# Side-chain replacements in a nanobody against a MarR family regulator

The target is a MarR family transcriptional regulator from an unclassified Streptomyces.

Target sequence, possibly a single domain: MNRITPRQWAILEALRDHLAECGVGLTVRELGERVGLASSSSASHRLHRLEAARLLTRSGREWTTVTLTGAAVKLLAHRPLVGSRRVV

Starting nanobody, numbered sequentially rather than by an antibody scheme: QVQLVESGGGLAKPGGSLRLSCVATGTISYIIAMGWYRQAPGKDRELVAEILSDGRTKYADSVKGRFTISRDDAKNAVYLQMSDLKSEDTAVYYCNIIILRIVDGDVDIEQYWGQGTRVTVSS

Here is the predicted structure of the unmutated complex.
Amino acid sequence: MNRITPRQWAILEALRDHLAECGVGLTVRELGERVGLASSSSASHRLHRLEAARLLTRSGREWTTVTLTGAAVKLLAHRPLVGSRRVV
Amino acid sequence: QVQLVESGGGLAKPGGSLRLSCVATGTISYIIAMGWYRQAPGKDRELVAEILSDGRTKYADSVKGRFTISRDDAKNAVYLQMSDLKSEDTAVYYCNIIILRIVDGDVDIEQYWGQGTRVTVSS
């Protein structure tokens, strides 16, 4: 069972916001800093899991070429709030 | 809880056409992606074509211009129109779907595979 974790939600939100502001994705390092992850390998693993779930796609090799898929946009617009704290 | 039913495989001559169909049934909330993979004897399974819920498609280089993927969201179905078939297209073709499932307020991503349909292209 591949449940979307609070960190994966934070990553999706950070990418949505950065893409809207700047038109490009974050590097792995920038993403880790922005969402509070201790290592780039942890950020990279989460990005690959989101890509495998077809919530992210890339036009090139670099994560700066990422876009959110329509499914990811739909998820973020309708995010379930039951029992979860979004920021903490 | 989700079943995939594949059809449309069979025998074709080089230059011929086949249309594969796959229908998903069961408890389906939202299909994120639908696609076709194939595996020839002695080879690894490879992506043939994939279509996302936003309409984006991806094709293997070996099938571009010959194969077309489409989906029918009302029927939860995905299709692969195969044209200009070549002997290299001989394989077992597998339907694949990725779905979103909401369970008790949580969001799960689930992947399902069909059992495969055989396509043989020979003189």

All structures and binding effects here are computed estimates that experiments would have to confirm.

## CDR1 and the CDR3 hydrophobic contact

Q: Round 1 makes the replacements I32L and A33P in the binder's CDR1. Is the predicted effect on affinity positive, negative, or null?

A: Strongly negative. In the starting binder, both residues rest against target R54, and I32 also meets target A71. The variant has no reliable placement on the target. Proline restricts the backbone and may distort the loop, though its effect cannot be separated from the leucine's. The starting nanobody remains the working design.

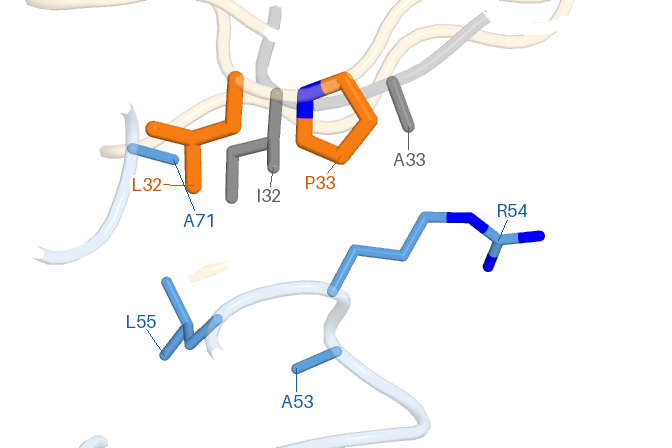
I32L and A33P near target R54 and A71, with old side chains gray, new ones orange and target residues blue. Dashes in these pictures mark polar contacts in a single prediction; the description keeps to bonds found in a majority of the models.

Q: In round 2, how would Y30D in CDR1 and V107F in CDR3 change engagement with the target?

A: Predicted engagement stays about the same, and neither is kept. Binder position 30 trades packing against target A71 and K74 for a salt bridge to K74. Binder F107 retains target W9 and L75 and reaches H78 and R79, but loses valine's packing and backbone hydrogen bond with I4. Binder I32 and I109 also lose contact with target R54 and I4, respectively. Gains and losses may cancel.

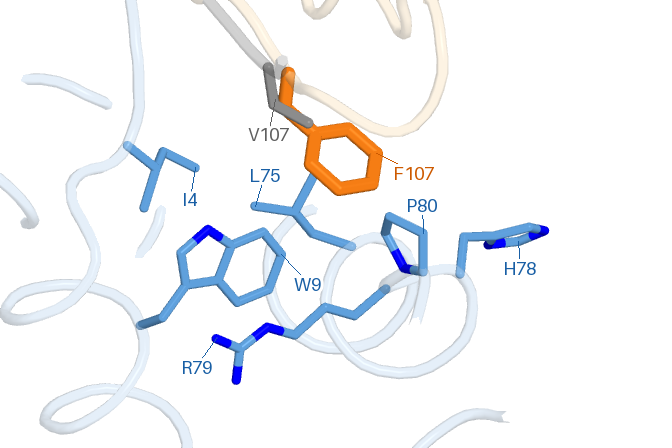
V107F among target I4, W9, L75, H78 and R79.

## CDR2 and its neighboring loops

Q: Do round 3's R56S in CDR2 and V107I in CDR3 make this a better binder?

A: No, it is predicted to be far worse, with no dependable bound arrangement. Binder R56 normally hydrogen-bonds to target T67 and the backbone of L68, a span serine is probably too short to cover. Isoleucine also adds bulk where binder V107 fits against target I4, W9 and L75. Either could be responsible.

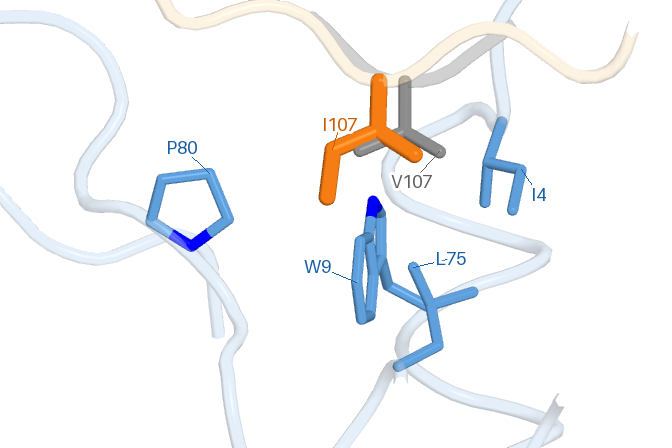
V107I beside target I4, W9 and L75.

Q: Round 4 pairs D54T in CDR2 with D106E in CDR3. Is the effect on affinity positive, negative, or null?

A: Negative, by a large computed margin. Binder D54 lies against target G70 and hydrogen-bonds to its backbone, while binder D106 forms a salt bridge with target R3. Threonine removes a charge, whereas glutamate keeps one on a longer arm. The variant's position is too uncertain to show which matters.

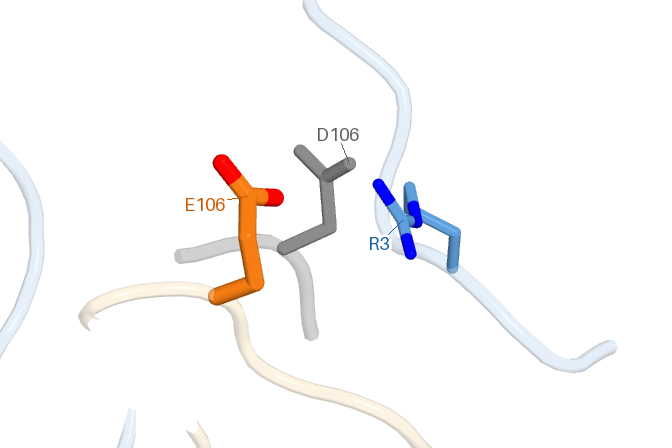
D106E next to target R3.

Q: How would I32V in CDR1 and S53D in CDR2 alter engagement in round 5?

A: They leave modelled engagement essentially unchanged and are not kept. The smaller V32 still meets target R54 and A71. Binder S53 only grazes A71, whereas D53 sits against target G70 and A71 and hydrogen-bonds to the latter's backbone. Elsewhere, binder D108 loses its packing with target R3, which may offset the new bond.

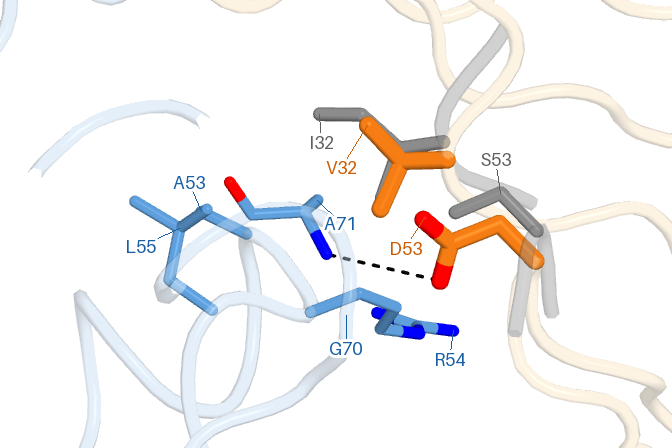
I32V and S53D near target R54, G70 and A71.

Q: Round 6 tries A33G in CDR1 and D54N in CDR2. Is this a better binder?

A: No, the prediction is much worse, and no convincing complex forms. Glycine removes the methyl group that touches target R54 and may loosen the loop. Asparagine keeps aspartate's size but lacks its charge, which could weaken the hydrogen bond to the backbone of target G70.

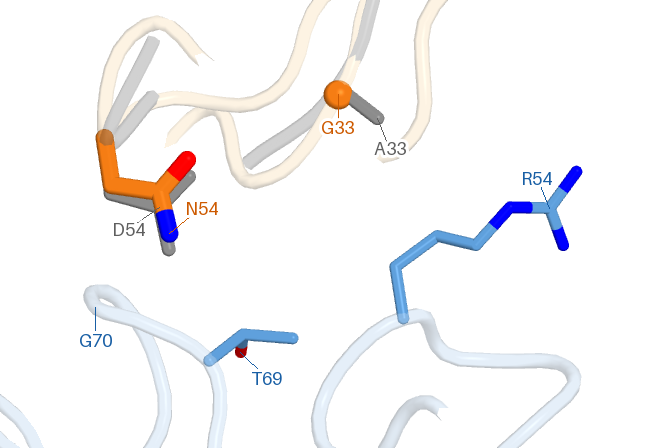
D54N and A33G laid onto the earlier design's pose, near target R54, T69 and G70.

## CDR3 and the surfaces around target R54

Q: Round 7 makes D106E and Q111K, both in CDR3. Does affinity rise, fall, or hold steady?

A: Predicted affinity rises, and both replacements enter the working design. The contacts do not explain why. Binder E106 still touches target R3 but lacks aspartate's salt bridge. Binder Q111 has no stable contact, and K111 brings a positive charge close to the similarly charged target R54. Since D106E is acceptable here, D54T becomes the likelier cause of the loss in round 4.

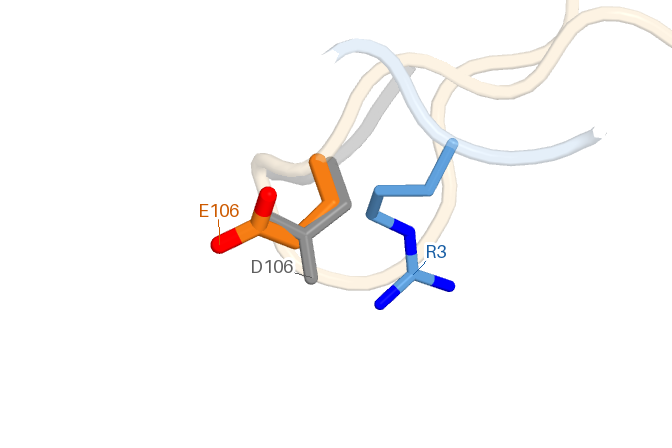
D106E alongside target R3.

Q: In round 8, how would the CDR2 replacements L52M and R56W change engagement?

A: They greatly weaken predicted engagement, leaving no trustworthy pose. Binder L52 lies against target R54, and methionine is a more flexible substitute. Tryptophan's rigid ring probably cannot reproduce arginine's hydrogen bonds to target T67 and L68, although neither replacement is tested alone.

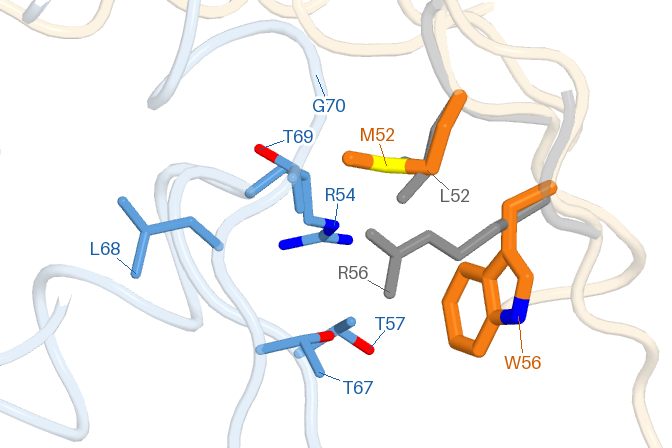
R56W and L52M superimposed on the earlier design's pose, near target R54, T67 and L68.

Q: Do R56Y in CDR2 and V107T in CDR3 improve the binder in round 9?

A: No, it is computed to be far worse. Binder Y56 loses the hydrogen bonds to target T67 and L68 and merely brushes target T57. Binder T107 keeps the backbone bond to target I4 and contact with L75, but stops packing against I4 and W9, suggesting that a hydroxyl suits this hydrophobic patch poorly. Binder A33 and D108 lose packing with target R54 and R3, respectively, although binder E106 gains a salt bridge to R3.

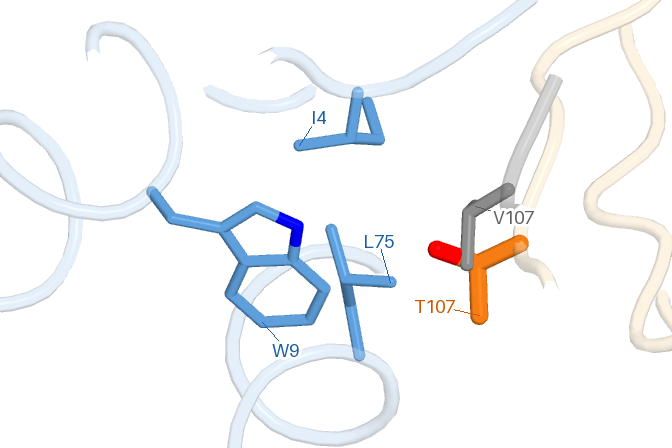
V107T with target I4, W9 and L75.

Q: Round 10 combines Y30G in CDR1 with I109W in CDR3. Is the effect on affinity positive, negative, or null?

A: Roughly null in the prediction, so the working design stands. Glycine gives up tyrosine's contacts with target A71 and K74. Binder W109 keeps the backbone pairing with target N2 and adds hydrogen bonding there, while its packing shifts from target M1, I4 and A53 to N2, A52 and A53. Binder D108 loses contact with N2. The larger ring may compensate for the missing tyrosine, or both changes may matter little.

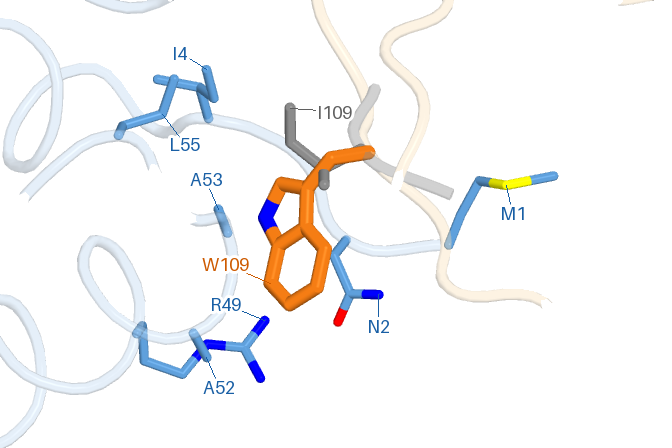
I109W among target M1, N2, I4, A52 and A53.

Q: How would round 11's E50L and R56L, both in CDR2, affect engagement?

A: Modelled engagement falls sharply, and the binder finds no reliable position. Leucine can supply neither binder E50's salt bridge with target R54 nor binder R56's side-chain hydrogen bonding near target T67 and L68. These polar partners are plausibly left unsatisfied.

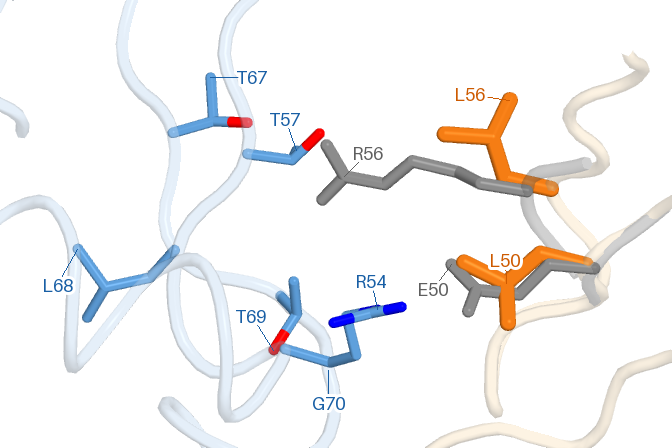
R56L and E50L laid onto the earlier design's pose, near target R54, T67 and L68.

## CDR3 along the target's N-terminus and the L75 helix

Q: Round 12 introduces T57I in the binder's CDR2 and I102R in its CDR3. Do they make a better binder?

A: Yes, by prediction, and both join the working design. Neither original residue has a steady target contact, and binder I57 still has none. Binder R102, however, hydrogen-bonds to the backbone of target H78. Arginine's long reach and donor groups make this a plausible source of the gain, though an indirect contribution from I57 remains possible.

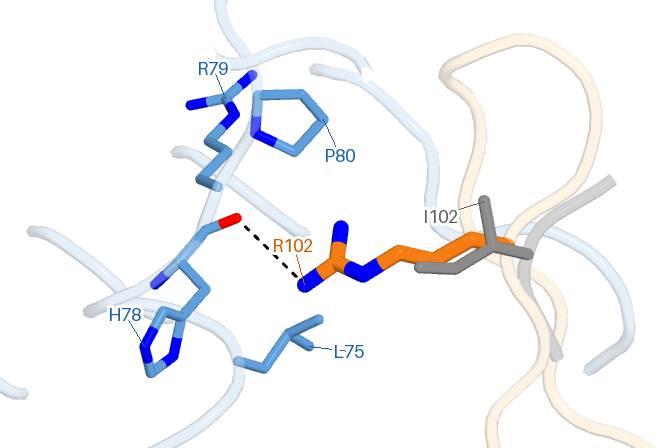
I102R near target L75, H78, R79 and P80.

Q: Round 13 makes Y30I in CDR1 and D108G in CDR3. Is the effect on affinity positive, negative, or null?

A: The computed effect is strongly negative. Binder I30 loses target A71 and K74. Binder G108 only skims the target's N-terminus, without aspartate's packing and salt bridge to R3, and binder V107 stops packing against target I4. New contacts from binder V103 to target M1 and a salt bridge from binder E106 to R3 do not rescue it. Round 10 tolerates losing Y30, so suspicion falls on D108G.

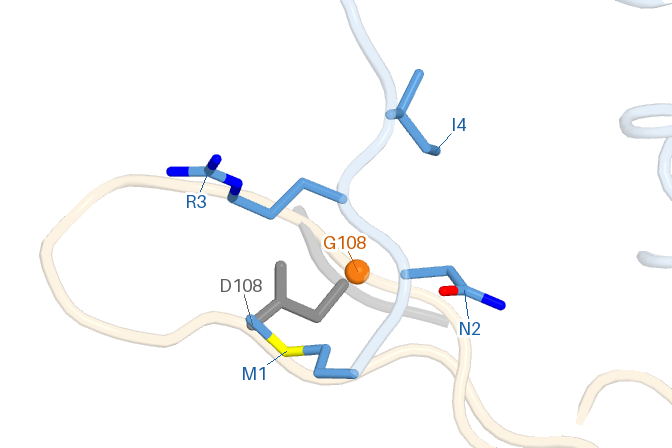
D108G beside target M1, N2, R3 and I4.

Q: In round 14, how would E106L and D108T in CDR3 change engagement?

A: They weaken predicted engagement. Binder L106 keeps little of glutamate's contact with target R3. Binder T108 lies against target N2 and R3 but cannot form aspartate's salt bridge. Removing both acids beside this arginine probably costs electrostatic attraction.

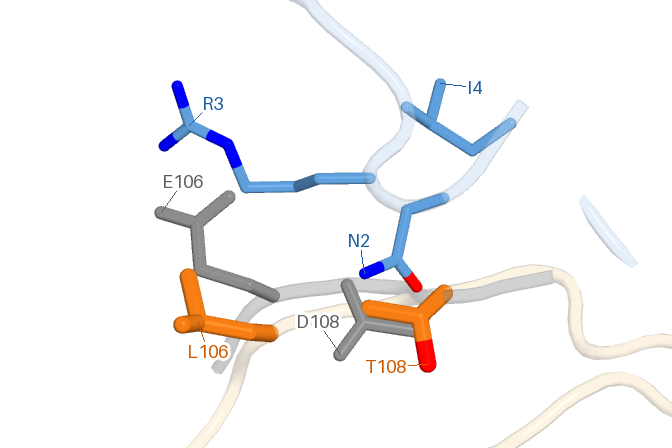
D108T and E106L near target N2, R3 and I4.

Q: Does the binder improve with round 15's E50K in CDR2 and D108V in CDR3?

A: No, it is predicted to be much worse, with no credible binding geometry. Binder E50 and D108 form salt bridges to target R54 and R3, respectively. Lysine reverses the first charge and valine removes the second, so the variant likely loses attraction and adds repulsion.

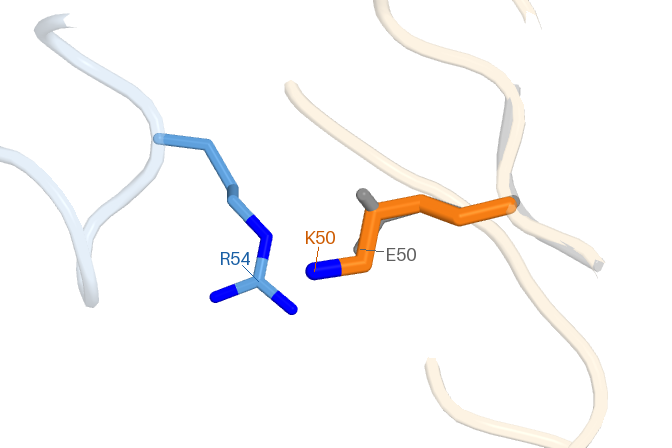
E50K superimposed on the earlier design's pose, beside target R54.

Q: Round 16 pairs D54N in CDR2 with D108W in CDR3. Does affinity rise, fall, or hold steady?

A: Expected affinity falls steeply, and the complex cannot be placed with confidence. Tryptophan puts a bulky neutral ring where binder D108 pairs with target R3. Asparagine again removes the charge beside target G70. Both positions feature in earlier losses, so either could contribute.

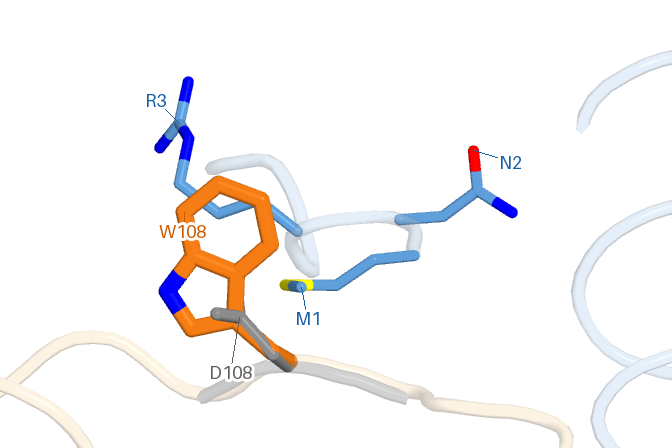
D108W next to target M1, N2 and R3.

Q: How would S53A in CDR2 and E106D in CDR3 change engagement in round 17?

A: They weaken it in the model. Binder A53 loses serine's faint contact with target A71, while binder D106 keeps its packing and regains the salt bridge to target R3. These contacts do not account for the decline, but as in round 7, the design with glutamate fares better.

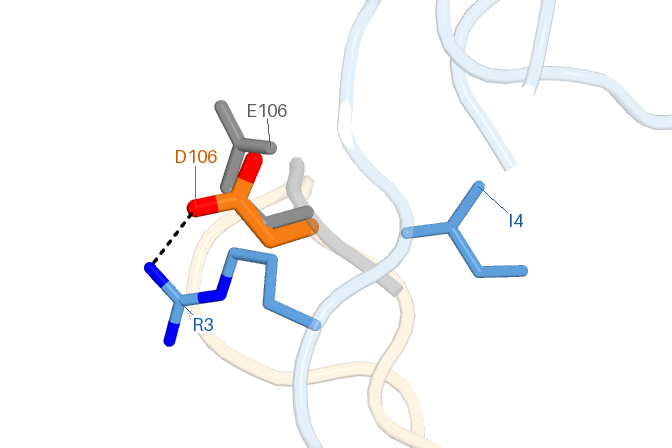
E106D near target R3 and I4.

Q: Round 18 makes S29D in CDR1 and L100A in CDR3. Is this a better binder?

A: Yes, it is predicted to be, and both replacements are carried forward. Binder position 29 has no stable target contact before or after, and binder A100 touches target L75 as leucine does. The contacts offer no clear explanation, and neither replacement can be credited alone.

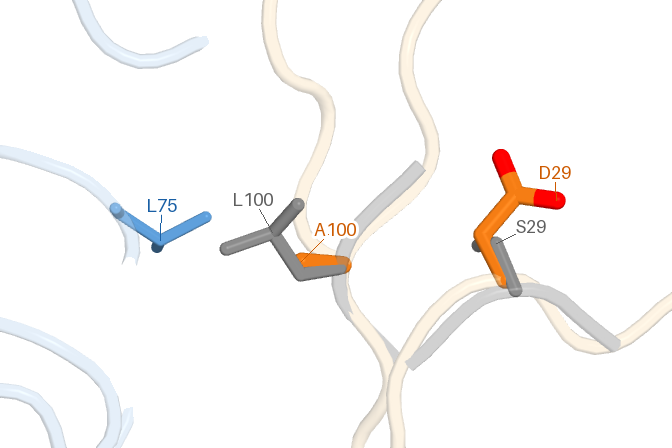
L100A and S29D, with target L75.

## The whole interface

The best design overall carries S29D, T57I, L100A, I102R, D106E and Q111K. It is predicted to bind far better than the starting nanobody, with a confidently modelled interface. In this model, binder K111 hydrogen-bonds to the backbone of target A52, and binder E110 touches target M1.

Final sequence: QVQLVESGGGLAKPGGSLRLSCVATGTIDYIIAMGWYRQAPGKDRELVAEILSDGRIKYADSVKGRFTISRDDAKNAVYLQMSDLKSEDTAVYYCNIIIARRVDGEVDIEKYWGQGTRVTVSS

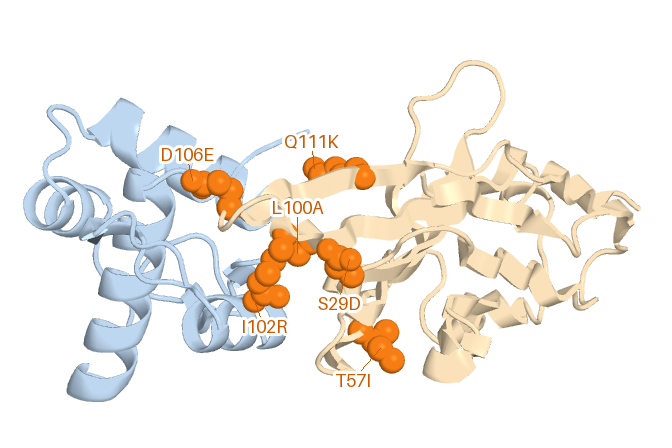
The final complex, with the target pale blue, the binder pale orange and side chains that differ from the start as orange spheres.

The predictions favor a binder that surrounds target R54, using an acid at binder position 50, a hydrogen bond from Y37, and nonpolar packing from I32, A33, L52 and I98. In CDR2 they favor D54 and R56, which hydrogen-bond to target G70, T67 and L68. Every variant replacing binder A33, E50, D54 or R56 fares far worse, though always alongside another replacement.

In CDR3, they favor hydrophobic residues at 107 and 109, whose backbones pair with target I4 and N2, and an aspartate between them facing target R3. Glutamate at binder 106, alanine at 100 and long basic side chains at 102 and 111 all belong to improving pairs. Binder positions 30 and 109 appear to allow some variation.

The models argue against stripping or reversing the acids at binder 50, 54 and 108, replacing R56, putting proline or glycine at 33, or making 107 polar. They also caution against judging a design by an added salt bridge, which here can accompany weaker predicted binding.